# Shaping a minibinder against TusD

Our target is TusD, a subunit of a bacterial sulfurtransferase complex, here from Pseudoalteromonadaceae. The site we are looking at combines a largely nonpolar helix face, the strands beside it and a more polar rim.

Here is the target: MRYLIMLHGKAWSEQSVLSACQFSEAAIAQGHIIDAIFLYQDGVTNALPNLEISSDELNGQSELLKLHKAFGVPLWLCVTAGVKRGIHETHVEHGFKIAGLAEFAERCSIVDKVIQFK

And here is our starting binder, 74 residues long: GNLIAELERIAREAKTPKLRRAILILLAAAKQGTLAGNDELADDLLALAKGKNFSKDELRVIEEAVNKIKEANQ

The predicted pose of the binder on its target:
Amino acid sequence: MRYLIMLHGKAWSEQSVLSACQFSEAAIAQGHIIDAIFLYQDGVTNALPNLEISSDELNGQSELLKLHKAFGVPLWLCVTAGVKRGIHETHVEHGFKIAGLAEFAERCSIVDKVIQFK
Amino acid sequence: GNLIAELERIAREAKTPKLRRAILILLAAAKQGTLAGNDELADDLLALAKGKNFSKDELRVIEEAVNKIKEANQ
Repeated sequence: MRYLIMLHGKAWSEQSVLSACQFSEAAIAQGHIIDAIFLYQDGVTNALPNLEISSDELNGQSELLKLHKAFGVPLWLCVTAGVKRGIHETHVEHGFKIAGLAEFAERCSIVDKVIQFK
Repeated sequence: GNLIAELERIAREAKTPKLRRAILILLAAAKQGTLAGNDELADDLLALAKGKNFSKDELRVIEEAVNKIKEANQ
């Protein structure tokens, strides 16, 4: 199957980002495809540069980048949600790409399932 | 559900290909369950449409579709 992941969870102290990465790894191991992880709402904070997350907290950005490097999973930052939170295309961590809601909605019609992690 | 049927009707009755495509985008997102409990996403999609070159009548139809989505979330 081809999955599109919609991730709302912020970069720190939230299990939802780890759950999205664990689901994605398990799906890939079963021969499925992760179309992209689309960061929406507070999920856009995963793409911020220079995050200082304590070593005793979950670091969602680190988990997403490990997934991206290991399996090539595209990491998309919603431009609309980003701008609302002061995140602009010039201030995005390497490994993340800007995408629009029109692109997200188009992929919704192409993939087999959209899975949300909040 | 009732929302999906309503969006399908709006898409079928759309008078321009541009409007039909906009409604089909909303329908695709609704079918995937991404709009359930997600009024902000519905509002963001409406705001995106307002930045496009739609007529007043076309925007009224898109706004009707968004209101149906938000009603379904209540």

All structures and binding effects here are model predictions, and experiments might show something different. Each mutant is built on the best sequence so far, which we call the working design. Mutations are always in the binder.

## The strand edge and the binder's third helix

We begin with Q32->N and L45->F. Q32, on the binder's second helix, hydrogen-bonds to the target backbone at C108, V111 and V114, while L45, on the third, grazes target L101. In this model, the pair appears to leave the binder worse at binding. No reliable pose emerges. Asparagine may be too short to reach that backbone, but we cannot separate the two mutations.

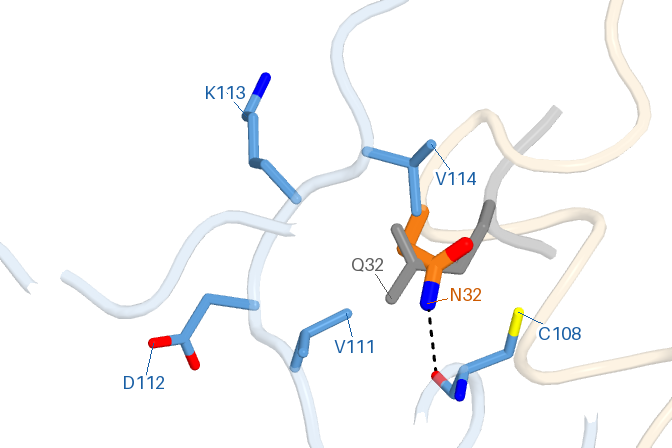
Q32->N is shown near target C108, V111 and V114, with the old side chain gray, the new one orange and target residues blue. Here and below, any dashes link polar atoms that lie close in one sampled model; a bond that most other predictions lack is treated as absent in the text.

Next, L48->R replaces a third-helix leucine that rests on target A102. In silico, this should lower affinity sharply. The mutant cannot be placed with confidence; perhaps a long, positive side chain is unwelcome at the start of that target helix.

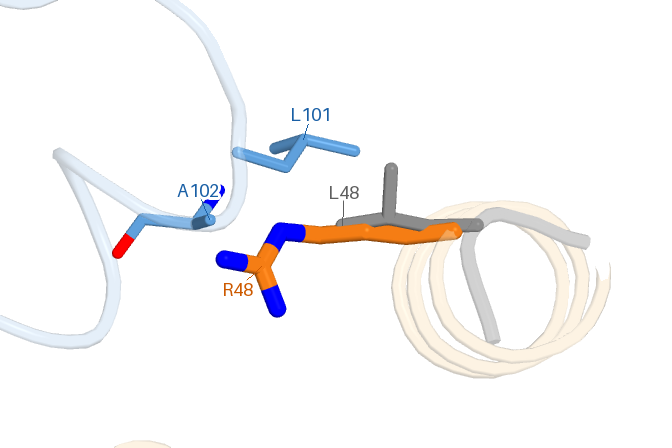
L48->R is overlaid on the earlier pose, beside target L101 and A102.

Now take L41->K. This third-helix leucine lies against target Y40 and L101, and its backbone hydrogen-bonds to that tyrosine. The sequence containing lysine is predicted to bind far more loosely. We get no dependable structure, but burying a charge among these side chains is probably costly.

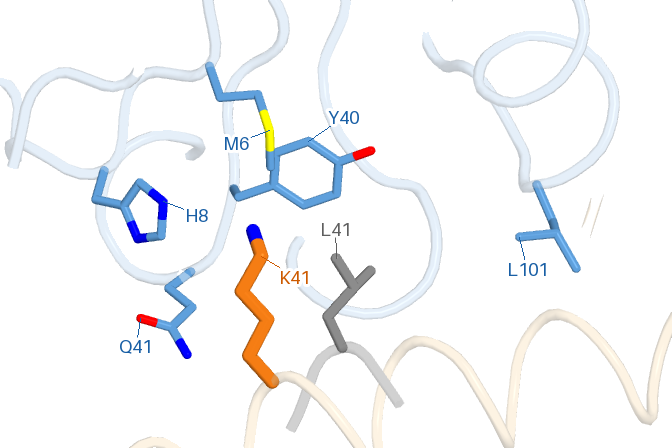
L41->K appears among target M6, Y40 and L101.

We make a double change: A29->L, where second-helix alanine just brushes target C108, and L41->Y, at that same contact with target Y40 and L101. The predicted outcome for binding is a decline. The pose is uncertain. Tyrosine may crowd the leucine's space, though either mutation could be responsible.

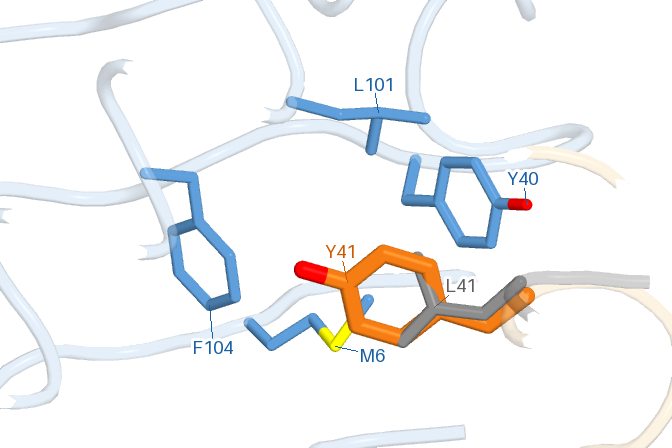
L41->Y is drawn with target M6, Y40, L101 and F104.

## The polar rim, the helix face and the loop

D44->S alters a third-helix aspartate that hydrogen-bonds to target Y40, touches target T80 and L101, and forms a salt bridge with target K84. The mutation greatly weakens predicted binding. There is no trustworthy pose to inspect, but short, neutral serine cannot make that salt bridge, a likely cause.

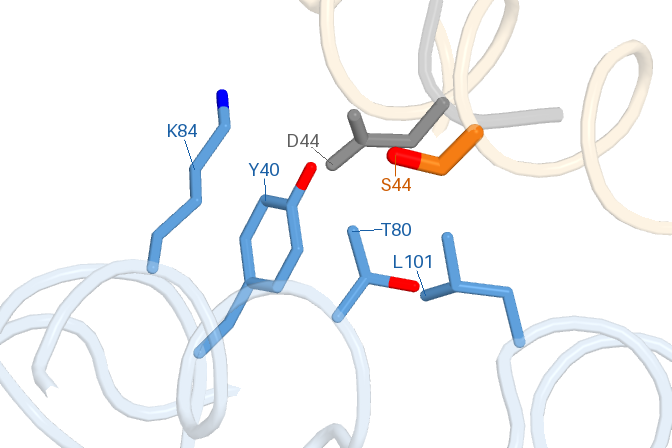
D44->S is shown with target Y40, T80, K84 and L101.

On the second helix, A28->Y enlarges a residue that sits against target S109. Compared with the working design, the computed outcome is about flat, so we keep alanine. Tyrosine still touches the serine, while binder Q32 loses its hydrogen bond to target V111. There seems to be room here, with little reward for filling it.

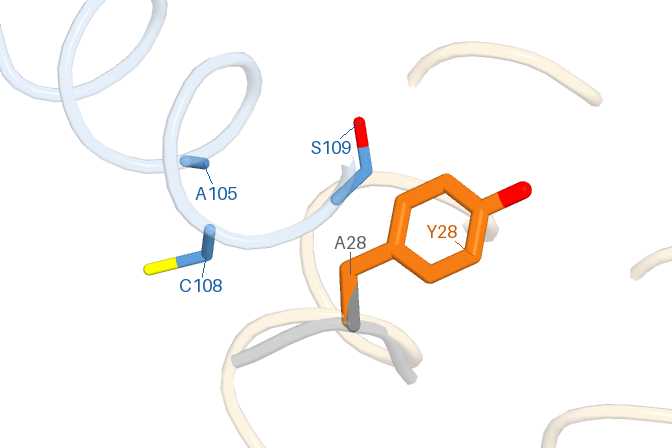
A28->Y appears beside target A105, C108 and S109.

Consider T34->N with D44->G. T34, in the binder's loop, nestles against target M6, F104 and V114, and D44 pairs with target K84. In this model, the mutations appear to leave the binder much worse at binding. No convincing pose results. Plausibly the amide suits that greasy patch poorly, while glycine removes a charge and loosens the helix.

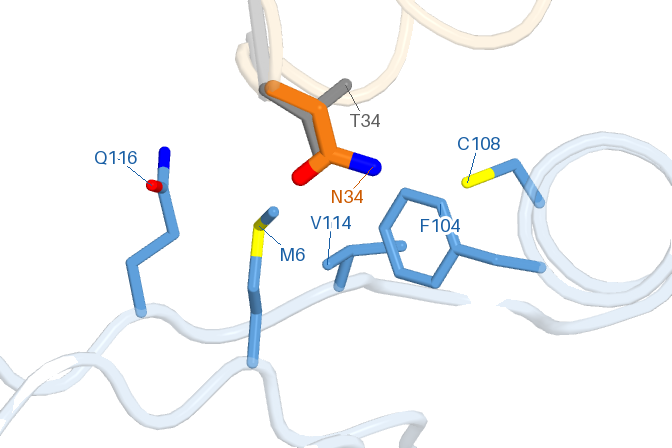
T34->N is overlaid on the earlier pose, near target M6, F104 and V114.

Still on the starting sequence, we try I25->Q, where second-helix isoleucine contacts target A105. In silico, this should raise affinity substantially, and it becomes our working design. Glutamine keeps the same contact, and binder L48 now reaches target L101. Those contacts hardly explain so large a gain. Possibly a side chain without branching next to the backbone sits better in this helix.

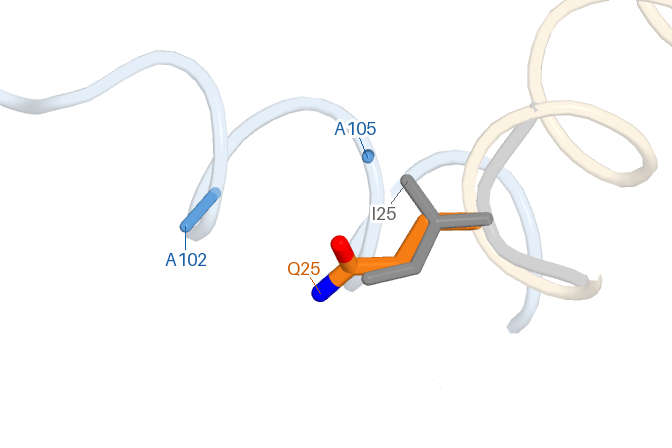
I25->Q is drawn with target A102 and A105.

## Around target L101 and F104

T34->V comes with L48->F. The threonine touches target M6, F104 and V114, and the leucine target L101 and A102. The sequence containing both is expected to bind more loosely. Valine adds target Q116, but phenylalanine keeps only target A102, and binder L41 and D44 also lose touch with target L101. That lost packing may explain the decline.

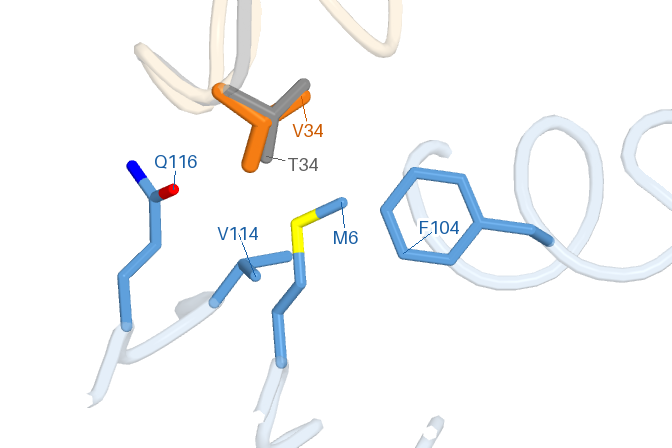
T34->V appears among target M6, F104, V114 and Q116.

We change the third helix with L45->Y and L48->E. Both leucines contact target L101, and L48 also meets target A102. The predicted outcome for binding is an improvement, and we carry both forward. Tyrosine spans target L101 and A105. Glutamate lies against target G100 and L101 and hydrogen-bonds to the latter's backbone. An acid often suits the exposed backbone at a helix's start, although the tyrosine may share the credit.

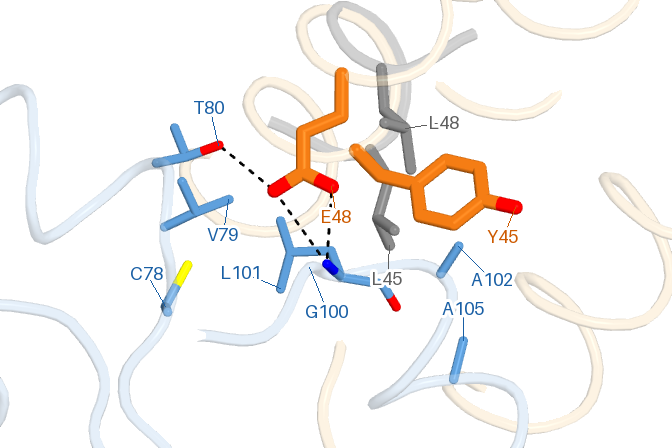
L45->Y and L48->E are shown with target G100, L101, A102 and A105.

Next come Q25->M and T34->L. Glutamine now rests on target A102 and A105, and threonine on target M6, F104 and V114. Together the mutations greatly weaken modelled binding. Methionine trades target A102 for E106, and leucine trades target M6 for Q116. Binder Q32 loses its packing on target C108 and its bond to target V111. A bulkier loop residue may be displacing it, though methionine could contribute.

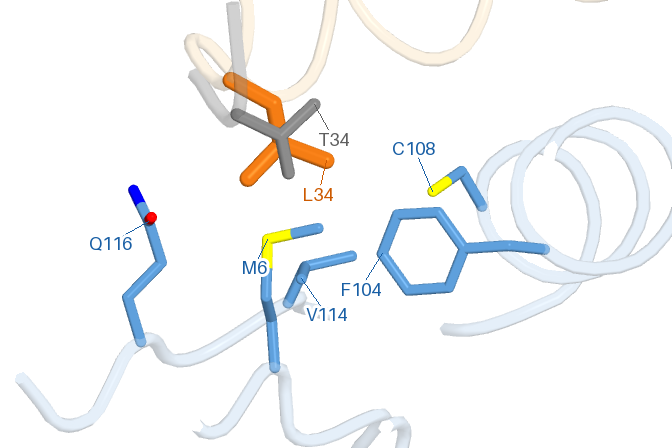
T34->L is drawn with target M6, F104, V114 and Q116.

Now A29->M accompanies T34->V. Alanine scarcely reaches target C108, and threonine sits on its usual nonpolar patch. Against the working design, the computed outcome is positive for binding, so both stay. Methionine reaches target F104 and A105, while valine keeps threonine's contacts and adds target Q116. Fuller nonpolar coverage is a reasonable explanation, without telling us which mutation matters more.

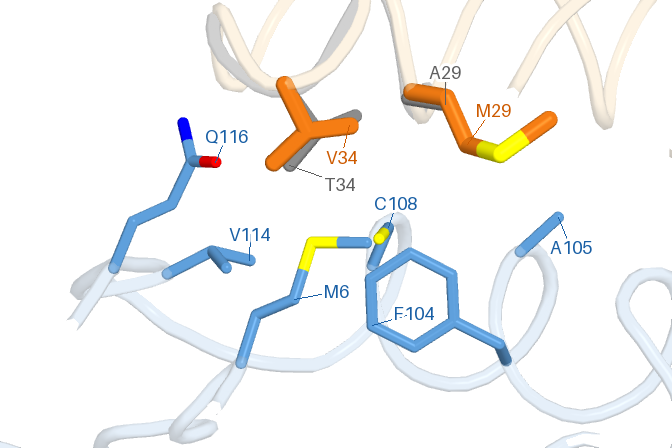
A29->M and T34->V appear with target M6, F104, A105, V114 and Q116.

Take M29->I with E48->D. Methionine covers target F104 and A105, and glutamate now hydrogen-bonds to target T80 as well as the target L101 backbone. In this model, the pair appears to make a poorer binder. Isoleucine retains methionine's partners, but aspartate keeps only the bond to target T80, and some contacts elsewhere lapse. The shorter acid probably lacks reach, though isoleucine may also cost something.

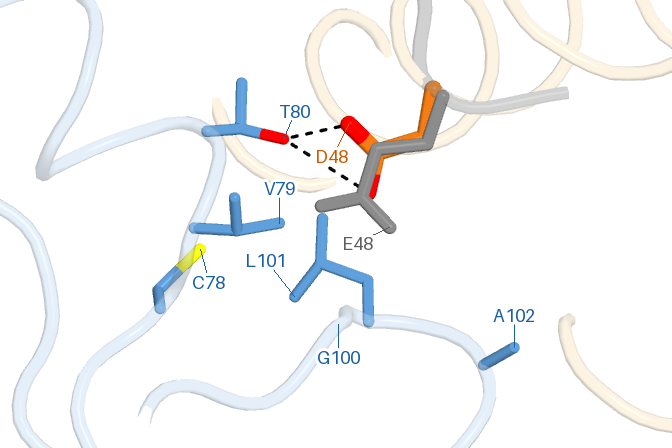
E48->D is shown near target T80, G100 and L101.

## The charged flanks and the patch between them

Q25->L replaces a glutamine that touches target A102 and A105 and, in this working design, hydrogen-bonds to target E106. In silico, this should not appreciably alter affinity, and glutamine stays. Leucine packs against the same residues, and binder M29 gains target C108. Packing may compensate for the missing hydrogen bond.

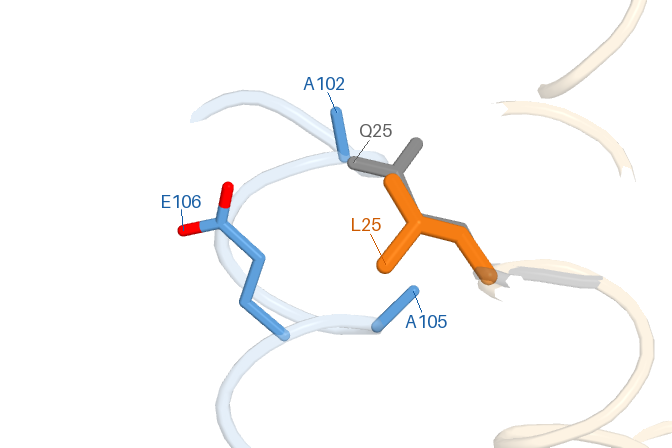
Q25->L is drawn with target A102, A105 and E106.

One helical turn away, R21->Y replaces an arginine that forms a salt bridge with target E106. The sequence containing tyrosine is predicted to bind more loosely. The ring only skims that glutamate, and binder Q25 shifts its hydrogen bond from there to the target A102 backbone. Losing the charge pair is the likely cost.

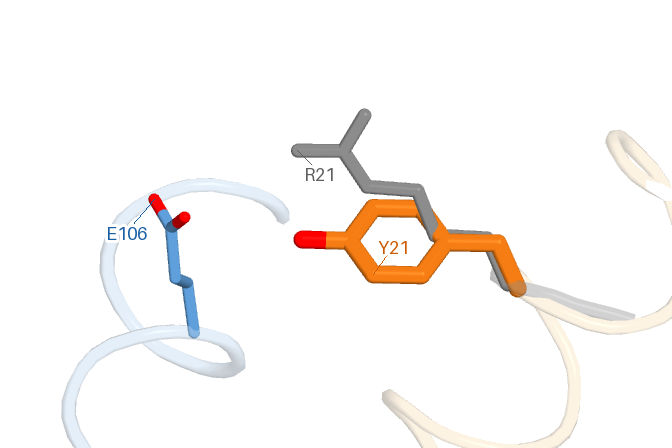
R21->Y appears beside target E106.

We make a change in the loop, V34->A, where valine contacts target M6, F104, V114 and Q116. The predicted outcome for binding is essentially no change, and valine stays. Alanine touches only target F104, so the contacts do not explain this tolerance.

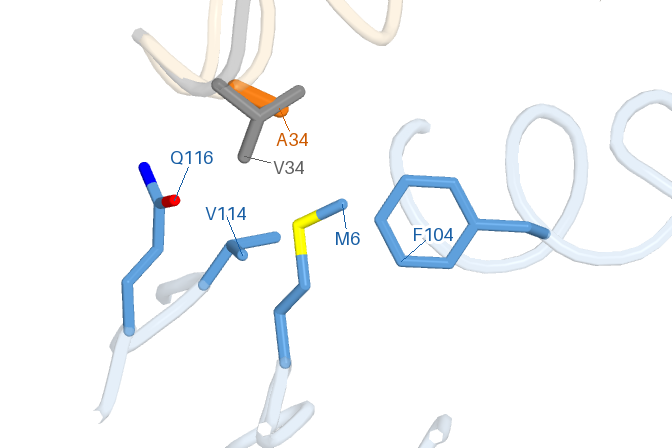
V34->A is shown among target M6, F104, V114 and Q116.

Consider Q25->V with D44->N. Glutamine meets target A102, A105 and E106, and aspartate engages target Y40, T80 and K84. The pair severely weakens computed binding. Valine touches target A105 and E106 without a hydrogen bond. Asparagine holds target Y40 and T80 but forfeits the salt bridge. Both the lost charge and the return of branching next to the backbone are plausible causes.

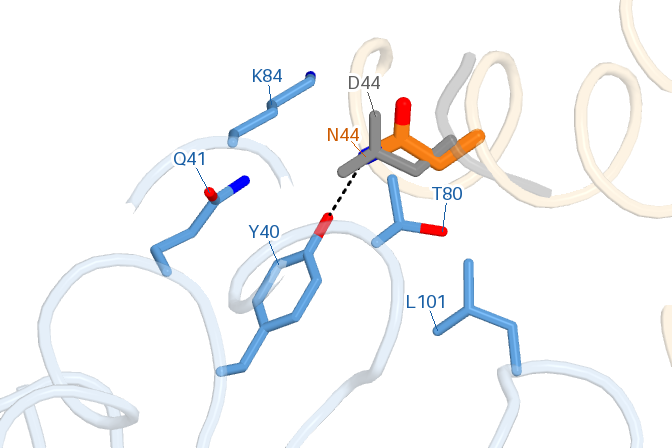
D44->N is drawn with target Y40, T80 and K84.

## The whole interface

Our best design carries I25->Q, A29->M, T34->V, L45->Y and L48->E, and is predicted to bind far better than the start, with a confidently modelled interface.

Here is its sequence: GNLIAELERIAREAKTPKLRRAILQLLAMAKQGVLAGNDELADDYLAEAKGKNFSKDELRVIEEAVNKIKEANQ

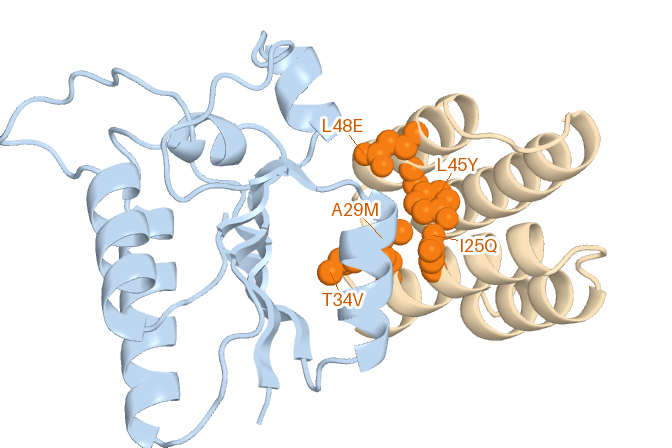
The whole complex shows the target in pale blue and the binder in pale orange, with side chains that differ from the start as orange spheres.

So what does TusD want from a binder? At the center, the predictions favor nonpolar packing: binder L41 and Y45 on target L101, and binder M29 and a small residue at 34, valine or alanine, on target F104. At binder position 25, they favor glutamine or leucine over isoleucine.

Around that center, they favor complementary charges, with binder R21 facing target E106 and binder D44 facing target K84. Binder E40 pairs with that lysine too, though it is never varied. They also favor polar side chains long enough to reach the target backbone, binder Q32 and E48, although that evidence comes from double mutants.

The predictions argue against a positive charge at binder positions 41 or 48, and against giving up the charge at 21 or 44. More tentatively, they discourage shortening 32 or 48, and adding bulk at 34 or 41.